Substitutions in a helical minibinder against a DUF3800 domain-containing protein

The starting design was a 67-residue minibinder that laid two helices against its target, a DUF3800 domain-containing protein from the Terrabacteria group. All structures and changes in binding described here were predicted by computation, and none was measured.

Target sequence: MRTAYVDESEPGGGLDHTVYVLAAVVITSEESESARAAIRDATPRRMRKLHWYEALRAQRISWLDLLRRAVEVVVVRYDGAAARVERRRRHCLERLVWELERHAVDRLVLESRGRAGDDGDRSMLDALRRRGVGRRIRHEHIRGEDEPLTALADLACGAHMAGYDRAVDATVILVN

Starting binder sequence: MTPGRRRRAIRIDRPILARLERKIRSVRAELAATPRGNGETRAFLLFTLSVAELKASLARRRIRANA

A model of the two together, with the target as the first chain:
């Protein structure tokens, strides 16, 4: 079984309405518990959760190693006409689901964005399924505090923003 | 896992492995061409290589397990 954990990033602190990033980290059931243990071991006791932007530079480099357990790291970057955030997310999510299906992903795990955001994601995914995209993928929304593996997706976003795509073997896809 | 799902997993993993093998060869060539005095570049290439090698090893293991 293969699960994709997803996180987003808005380059420029959200003020640049021409860009948006969704990153997914695909991990097997066989690797999941060892990855959780590695994340717990790498998380400073003062942190509730491993978070790229709160880390010292040396910690960030050591954390990139956590991504080597992933089957794939997929980064979908919107870079096009200025648009509302939900439209940019839709473009990224549509392409991401198509890619994940090609990697035999069974589960898509999204961090909850509240009821309205989660309903928006569900509507996007339902529309894709009606078009025959992602029918084999079950999705769920979780709280990040309930699943350490969501930290891998955060690290993938941080790695992309820092220029480490090649080092972590990320597949980067541009959409517009 | 069913025999059909095992065959699908192999079909997906073989191209992934082929890509990783090409990347490993490319990174090794870059490393060989990088002067030993360029330690920062060499460290980056060594890290990139170790990631690709582990992912390739895991892909081979999955393919064998599903054969």
């Amino acid at each position: 079984m293969r699960t994709a954990y997803v996180d987003e990033s808005e380059p420029g602190g959200g003020l640049d309405h021409t860009v948006y990033v969704l990153a997914a980290v695909v991990i097997t059931s066989e690797e999941s518990e060892s990855a959780r243990a590695a994340i717990r071991d790498a998380t400073p006791r003062r942190m509730r959760k491993l978070h790229w932007y709160e880390a010292l530079r040396a910690q960030r480099i050591s954390w990139l190693d956590l991504l080597r357990r992933a089957v794939e790291v997929v980064v979908v970057r919107y870079d096009g006409a200025a648009a509302r955030v939900e439209r940019r997310r839709r473009h990224c999510l549509e392409r991401l689901v198509w890619e994940l299906e090609r990697h035999a992903v069974d589960r898509l795990v999204l961090e909850s964005r509240g009821r309205a955001g989660d309903d928006g994601d569900r509507s996007m995914l339902d529309a894709l399924r009606r078009r025959g995209v992602g029918r084999r993928i079950r999705h769920e929304h979780i709280r990040g505090e309930d699943e350490p593996l969501t930290a891998l997706a955060d690290l993938a976003c941080g790695a992309h923003m820092a220029g480490y795509d090649r080092a972590v073997d990320a597949t980067v896809i541009l959409v517009n | 896992m069913t025999p059909g799902r095992r065959r699908r997993a192999i079909r997906i993993d073989r191209p992934i492995l082929a890509r990783l093998e090409r990347k490993i060869r490319s990174v090794r060539a870059e490393l060989a061409a990088t002067p030993r005095g360029n330690g920062e570049t060499r460290a980056f290439l060594l890290f990139t290589l170790s990631v690709a090698e582990l992912k390739a090893s895991l892909a081979r293991r999955r393919i064998r397990a599903n054969a």

Helix 1 of the binder made largely charged contacts. Its D13, R19, K23 and E30 formed salt bridges along a stretch of target comprising R2, E72, D169 and R166, while its R8 and I12 rested near target A104. Helix 2 supplied much of the nonpolar packing, with F44, F47, T48, V51 and L54 covering the target helices that carry L64, R68, Y164 and A167.

1. K23->Q, in helix 1, gave a poorer predicted binder than the starting design. The lysine had formed a salt bridge with target D169 and a hydrogen bond to the backbone of target R166. The variant could not be placed reliably on the target, so its contacts were unknown, but neutral glutamine cannot supply that charge pairing.

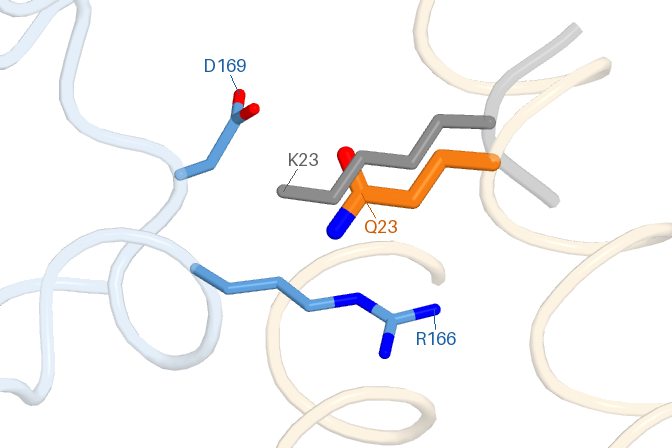
Close-up of K23->Q with target R166 and D169, showing the old side chain in gray, the new one in orange and target residues in blue. Dashes in these pictures mark polar contacts in a single prediction; some don't hold up in repeat predictions, and the text doesn't count them.

2. V51->W, in helix 2, made the starting design far less likely to bind, by the model. The valine had sat against target R68 and V168, and no dependable bound arrangement emerged with tryptophan. The indole ring was probably too large for this site.

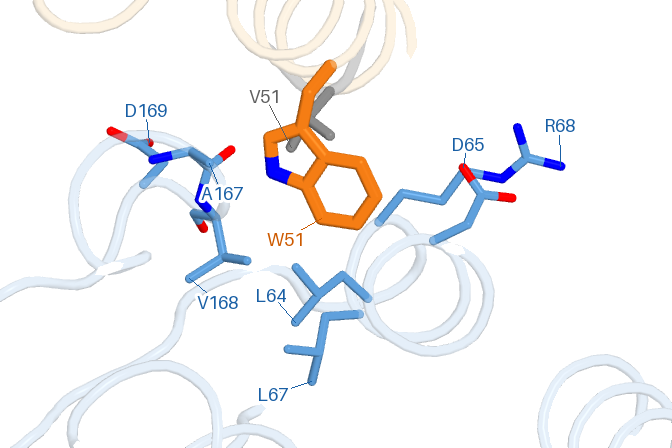
V51->W amid target residues including L64, R68 and V168.

3. L20->R was computed to be unfavorable relative to the start. This helix 1 leucine had only grazed target D169. An arginine near an aspartate can look attractive, but the variant's position on the target was uncertain, and the contacts did not explain the loss.

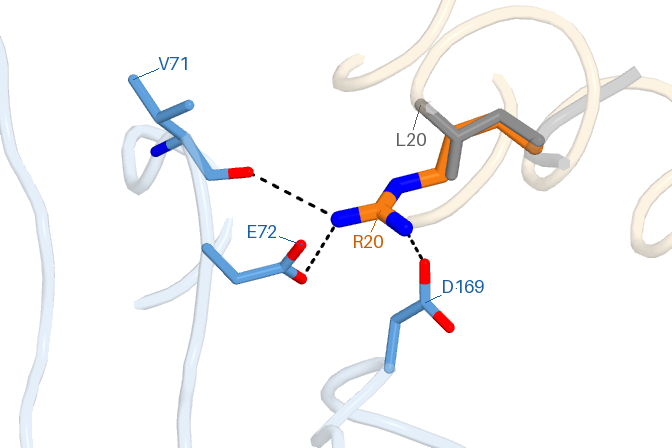
L20->R beside target V71, E72 and D169.

4. I12->L produced a much poorer predicted binder than the start. The helix 1 isoleucine had leaned on target H103 and A104, whereas the leucine variant yielded no trustworthy complex. The two residues are isomers, which suggested that the shape of the side chain mattered here.

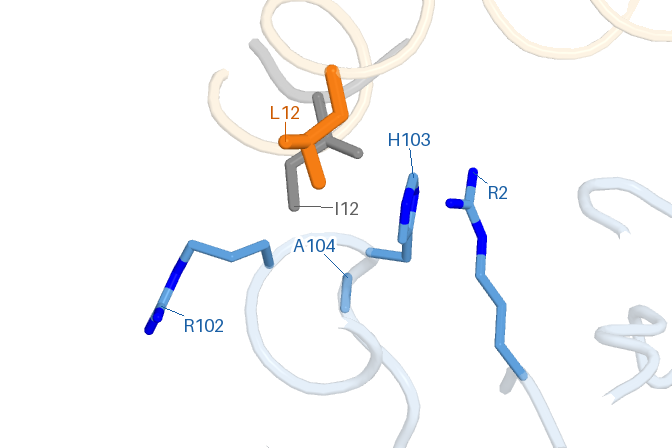
I12->L with target R2, R102, H103 and A104.

5. R19->P was computed to be strongly unfavorable against the starting design. The arginine had paired with target E72 and D169, and the variant had no well-defined binding mode. Proline removed the positive charge and, lacking a backbone amide hydrogen, may also have distorted helix 1.

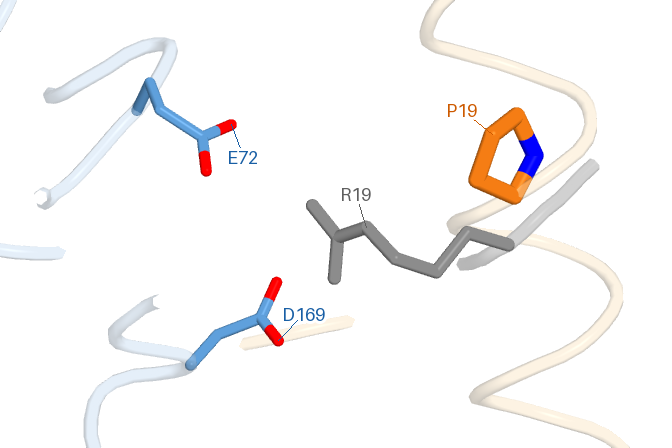
R19->P next to target E72 and D169.

6. R8->E gave a better predicted binder than the start. Early in helix 1, the arginine had packed against target A104 and R136, bringing like charges together. Glutamate formed a salt bridge with R136, plausibly turning repulsion into attraction, although binder R5 now lay near that same target arginine. This variant became the running best.

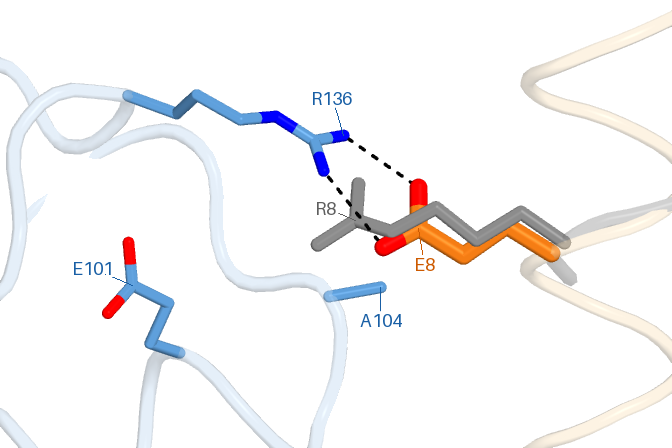
R8->E with target E101, A104 and R136.

7. I12->L, now made alongside E8, was a poorer predicted binder than the running best. Leucine retained the packing against target H103 and A104 and also reached target R102. Wider contact thus brought no benefit, and the position seemed to prefer a side chain branched at the beta carbon, as isoleucine is.

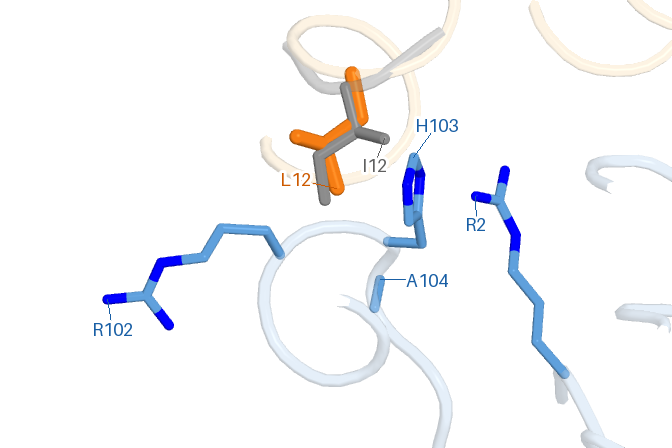
I12->L beside target R102, H103 and A104.

8. V27->K left the design far less likely to bind than the running best, by the model. The helix 1 valine had made only glancing contact with target R166, and the lysine variant could not be positioned with confidence. Repulsion between the added positive charge and that arginine was a likely cause.

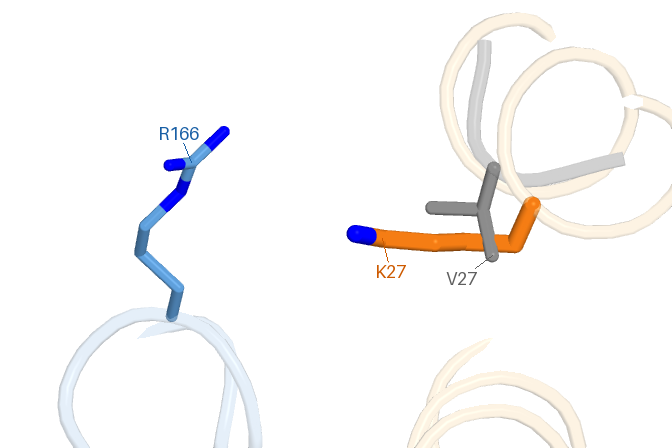
V27->K near target R166.

9. R62->V, late in helix 2, was computed to be much less favorable than the running best. The arginine had packed against target V71 despite lying close to the positive target R2. Valine merely brushed R2, and packing was also lost between binder K55 and target R68 and between binder L58 and target E31. The long side chain was apparently worth more than relief from the like charge.

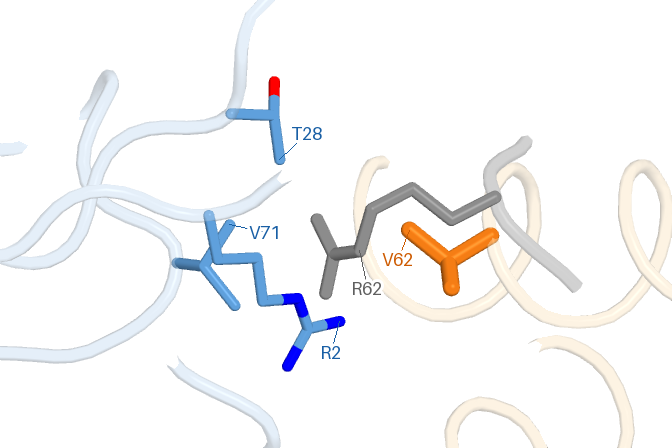
R62->V with target R2, T28 and V71.

10. R5->W made a far poorer predicted binder than the running best. Near the beginning of helix 1, the arginine had formed a salt bridge with target D106, while tryptophan found no lasting partner. That bridge probably outweighed the cost of sitting near target R136.

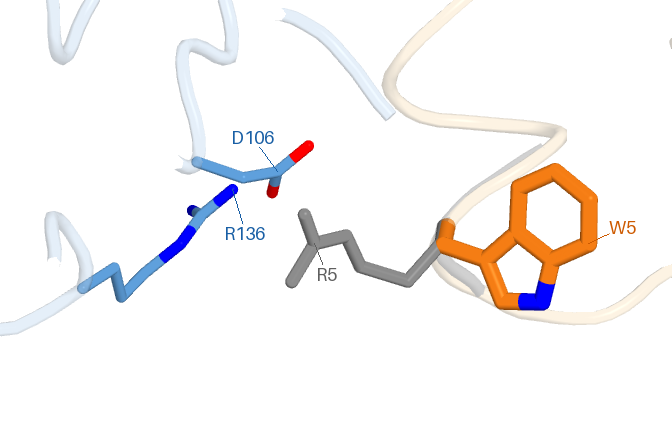
R5->W alongside target D106 and R136.

11. With L45->W, in helix 2, the design was less likely to bind than the running best, by the model. Leucine had scarcely reached target R166. Tryptophan packed against it, and binder K55 gained a salt bridge with target D169. However, binder E30 lost its bridge to R166 and binder F44 came away from target Y164, so the ring may have displaced more useful interactions than it added.

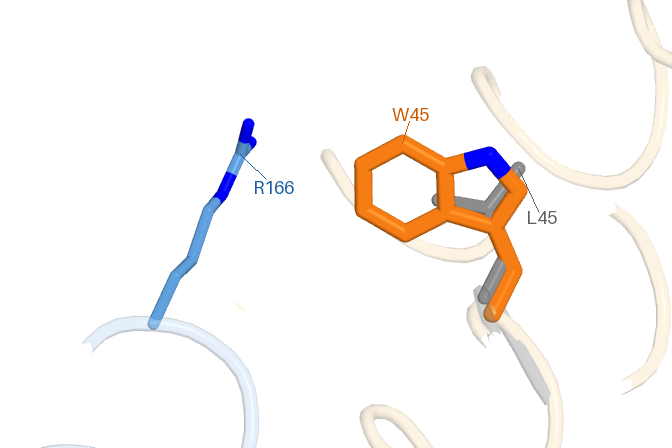
L45->W next to target R166.

12. I12->V was computed to be favorable relative to the running best. Valine kept the contact with target H103 but gave up target A104, and binder K55 gained a hydrogen bond to the backbone of target L67. Taken with the leucine trials, this suggested that a compact, beta-branched residue fitted best. The running best now carried E8 and V12.

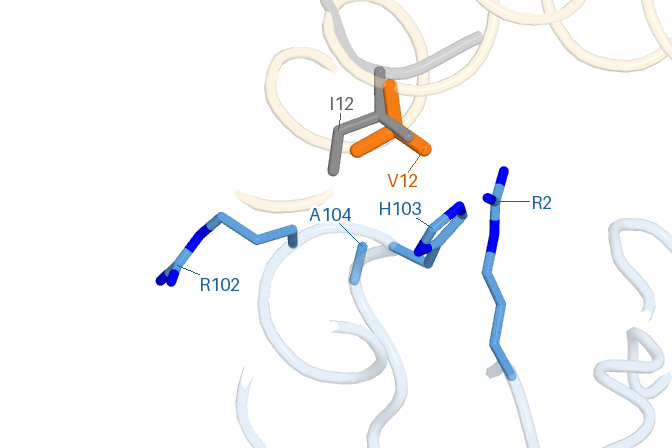
I12->V with target R2, R102, H103 and A104.

13. R19->Q was a much poorer predicted binder than the running best. The salt bridges to target E72 and D169 disappeared, and glutamine made no persistent contact in their place. Binder K23 gained packing against target R166, and binder K55 moved its hydrogen bonding from the backbone of target L67 and A70 to that of V168. Since glutamine suits a helix, this result and the proline result together pointed to a need for arginine's charge and reach.

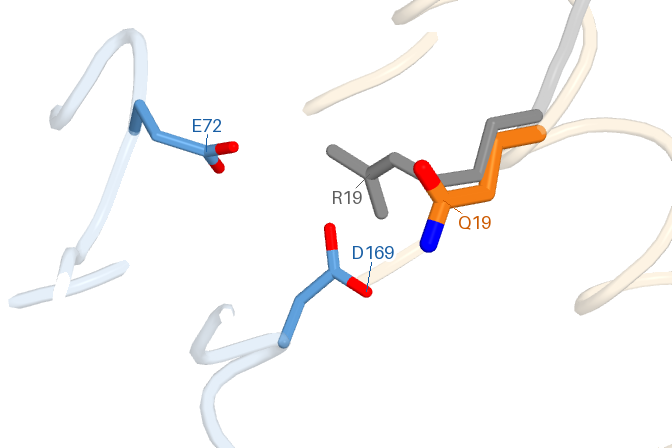
R19->Q beside target E72 and D169.

14. V27->Y left predicted binding about level with the running best. Tyrosine lay against target R166, which valine had hardly touched, but binder K23 lost its hydrogen bond to that residue's backbone and binder L58 lost contact with target E31. Gains and losses may have cancelled, and the substitution was not kept. Tolerance of a large neutral ring supported charge as the problem with lysine here.

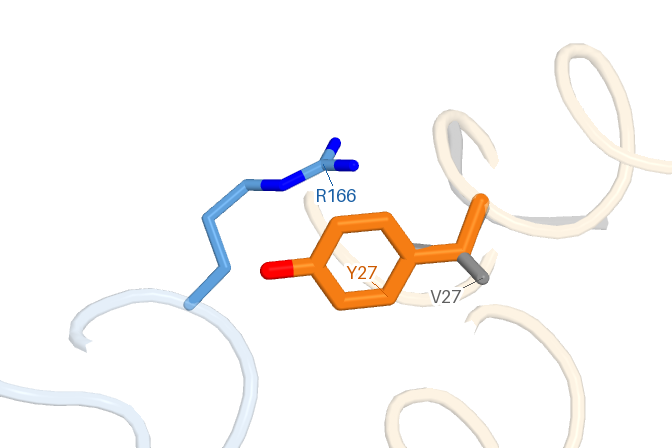
V27->Y near target R166.

15. L54->S, in helix 2, made the design more likely to bind than the running best, by the model. Serine still touched target R68, as leucine had. Binder S50 added a backbone hydrogen bond with R68, binder F47 reached target I61, and binder K55 exchanged the backbone of target L67 and A70 for that of V168. The smaller residue perhaps let the helix settle more closely around R68. S54 joined E8 and V12 in the running best.

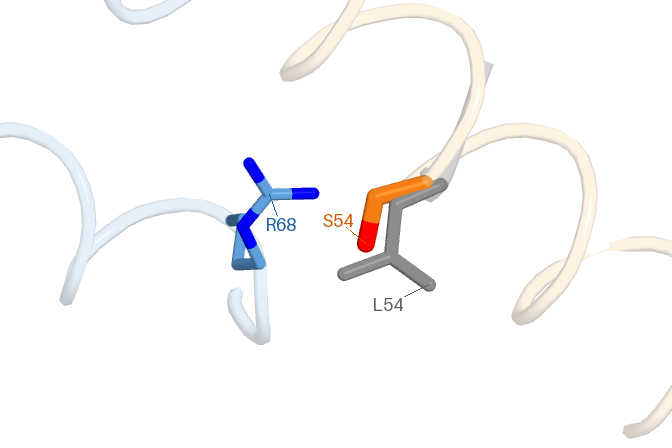
L54->S with target R68.

16. F47->D was computed to be unfavorable compared with the running best. The helix 2 phenylalanine had covered target I61, L64, D65 and A167. Aspartate held no stable contact, and binder S50 lost its hydrogen bonding to target R68. A short, charged side chain was presumably ill suited to a mostly nonpolar patch bordered by another aspartate.

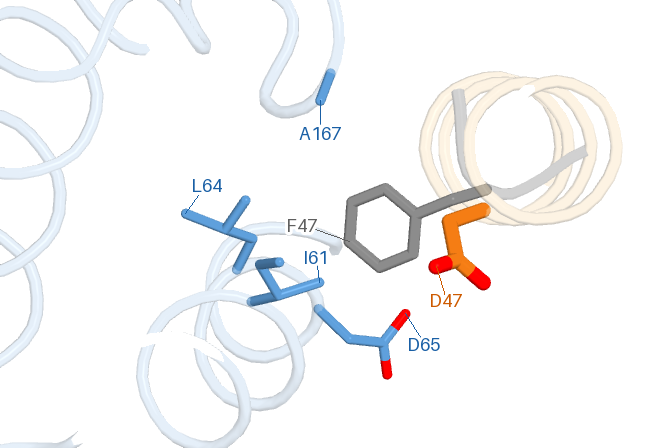
F47->D among target I61, L64, D65 and A167.

17. R62->Y gave a poorer predicted binder than the running best. Tyrosine preserved the packing against target V71, removed the like charge near target R2, and both packed against and hydrogen-bonded to target T28. Far away, binder E8 lost contact with target A104. These changes did not readily explain the result, although the milder penalty than with valine was consistent with a need for length.

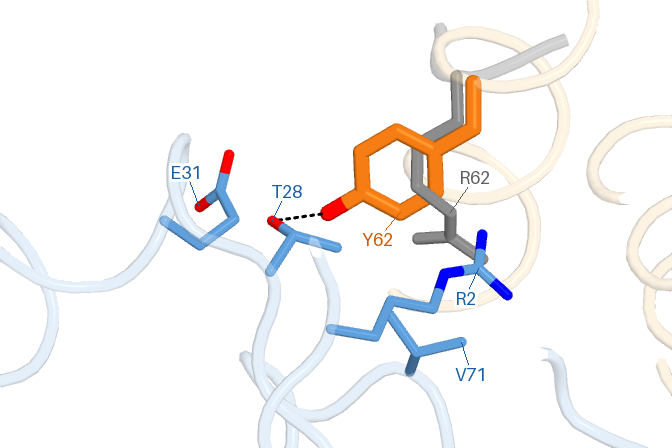
R62->Y with target R2, T28, E31 and V71.

18. V51->L was computed to be roughly neutral against the running best and was not kept. Leucine stayed on target V168 but traded target R68 for D65. Binder T48 and K55 lost their packing against target R166 and D169, respectively, and binder S50 lost its backbone hydrogen bond with R68. The site appeared to absorb a modest increase in size, though not the bulk of tryptophan.

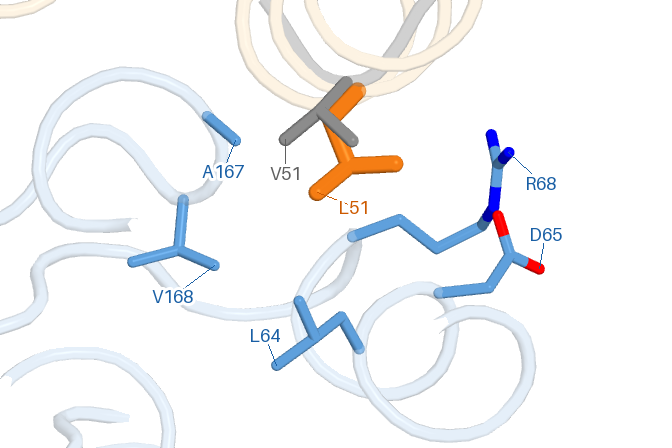
V51->L amid target L64, D65, R68, A167 and V168.

The best design overall was R8->E + I12->V + L54->S, a far better predicted binder than the start, with a confidently modelled interface.

Final binder sequence: MTPGRRREAIRVDRPILARLERKIRSVRAELAATPRGNGETRAFLLFTLSVAESKASLARRRIRANA

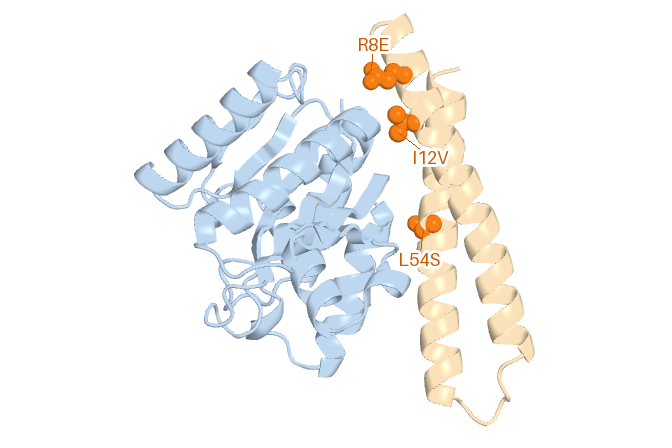
The whole final complex, with the target in pale blue, the binder in pale orange and the side chains that differ from the start as orange spheres.

Along binder helix 1, the predictions favored charges matched to the target: R5 for target D106, E8 for target R136, R19 for target E72 and D169, and K23 for target D169. Binder D13 and E30 also paired with target R2 and R166, although neither was varied. Position 12 did best with a small, beta-branched side chain against target H103.

Along helix 2, they favored a nonpolar ring at 47 over the patch around target L64, a modest aliphatic residue at 51 against target V168, a small serine at 54 beside target R68, and a long arginine at 62 reaching target V71. Binder F44, T48, S50 and K55 supported this face but were not varied. The changes to avoid, by the model, were removing the helix 1 salt bridges, adding positive charge at 20 or 27, placing leucine at 12 or tryptophan at 45 or 51, putting an acid at 47, and exchanging the arginine at 62 for valine or tyrosine.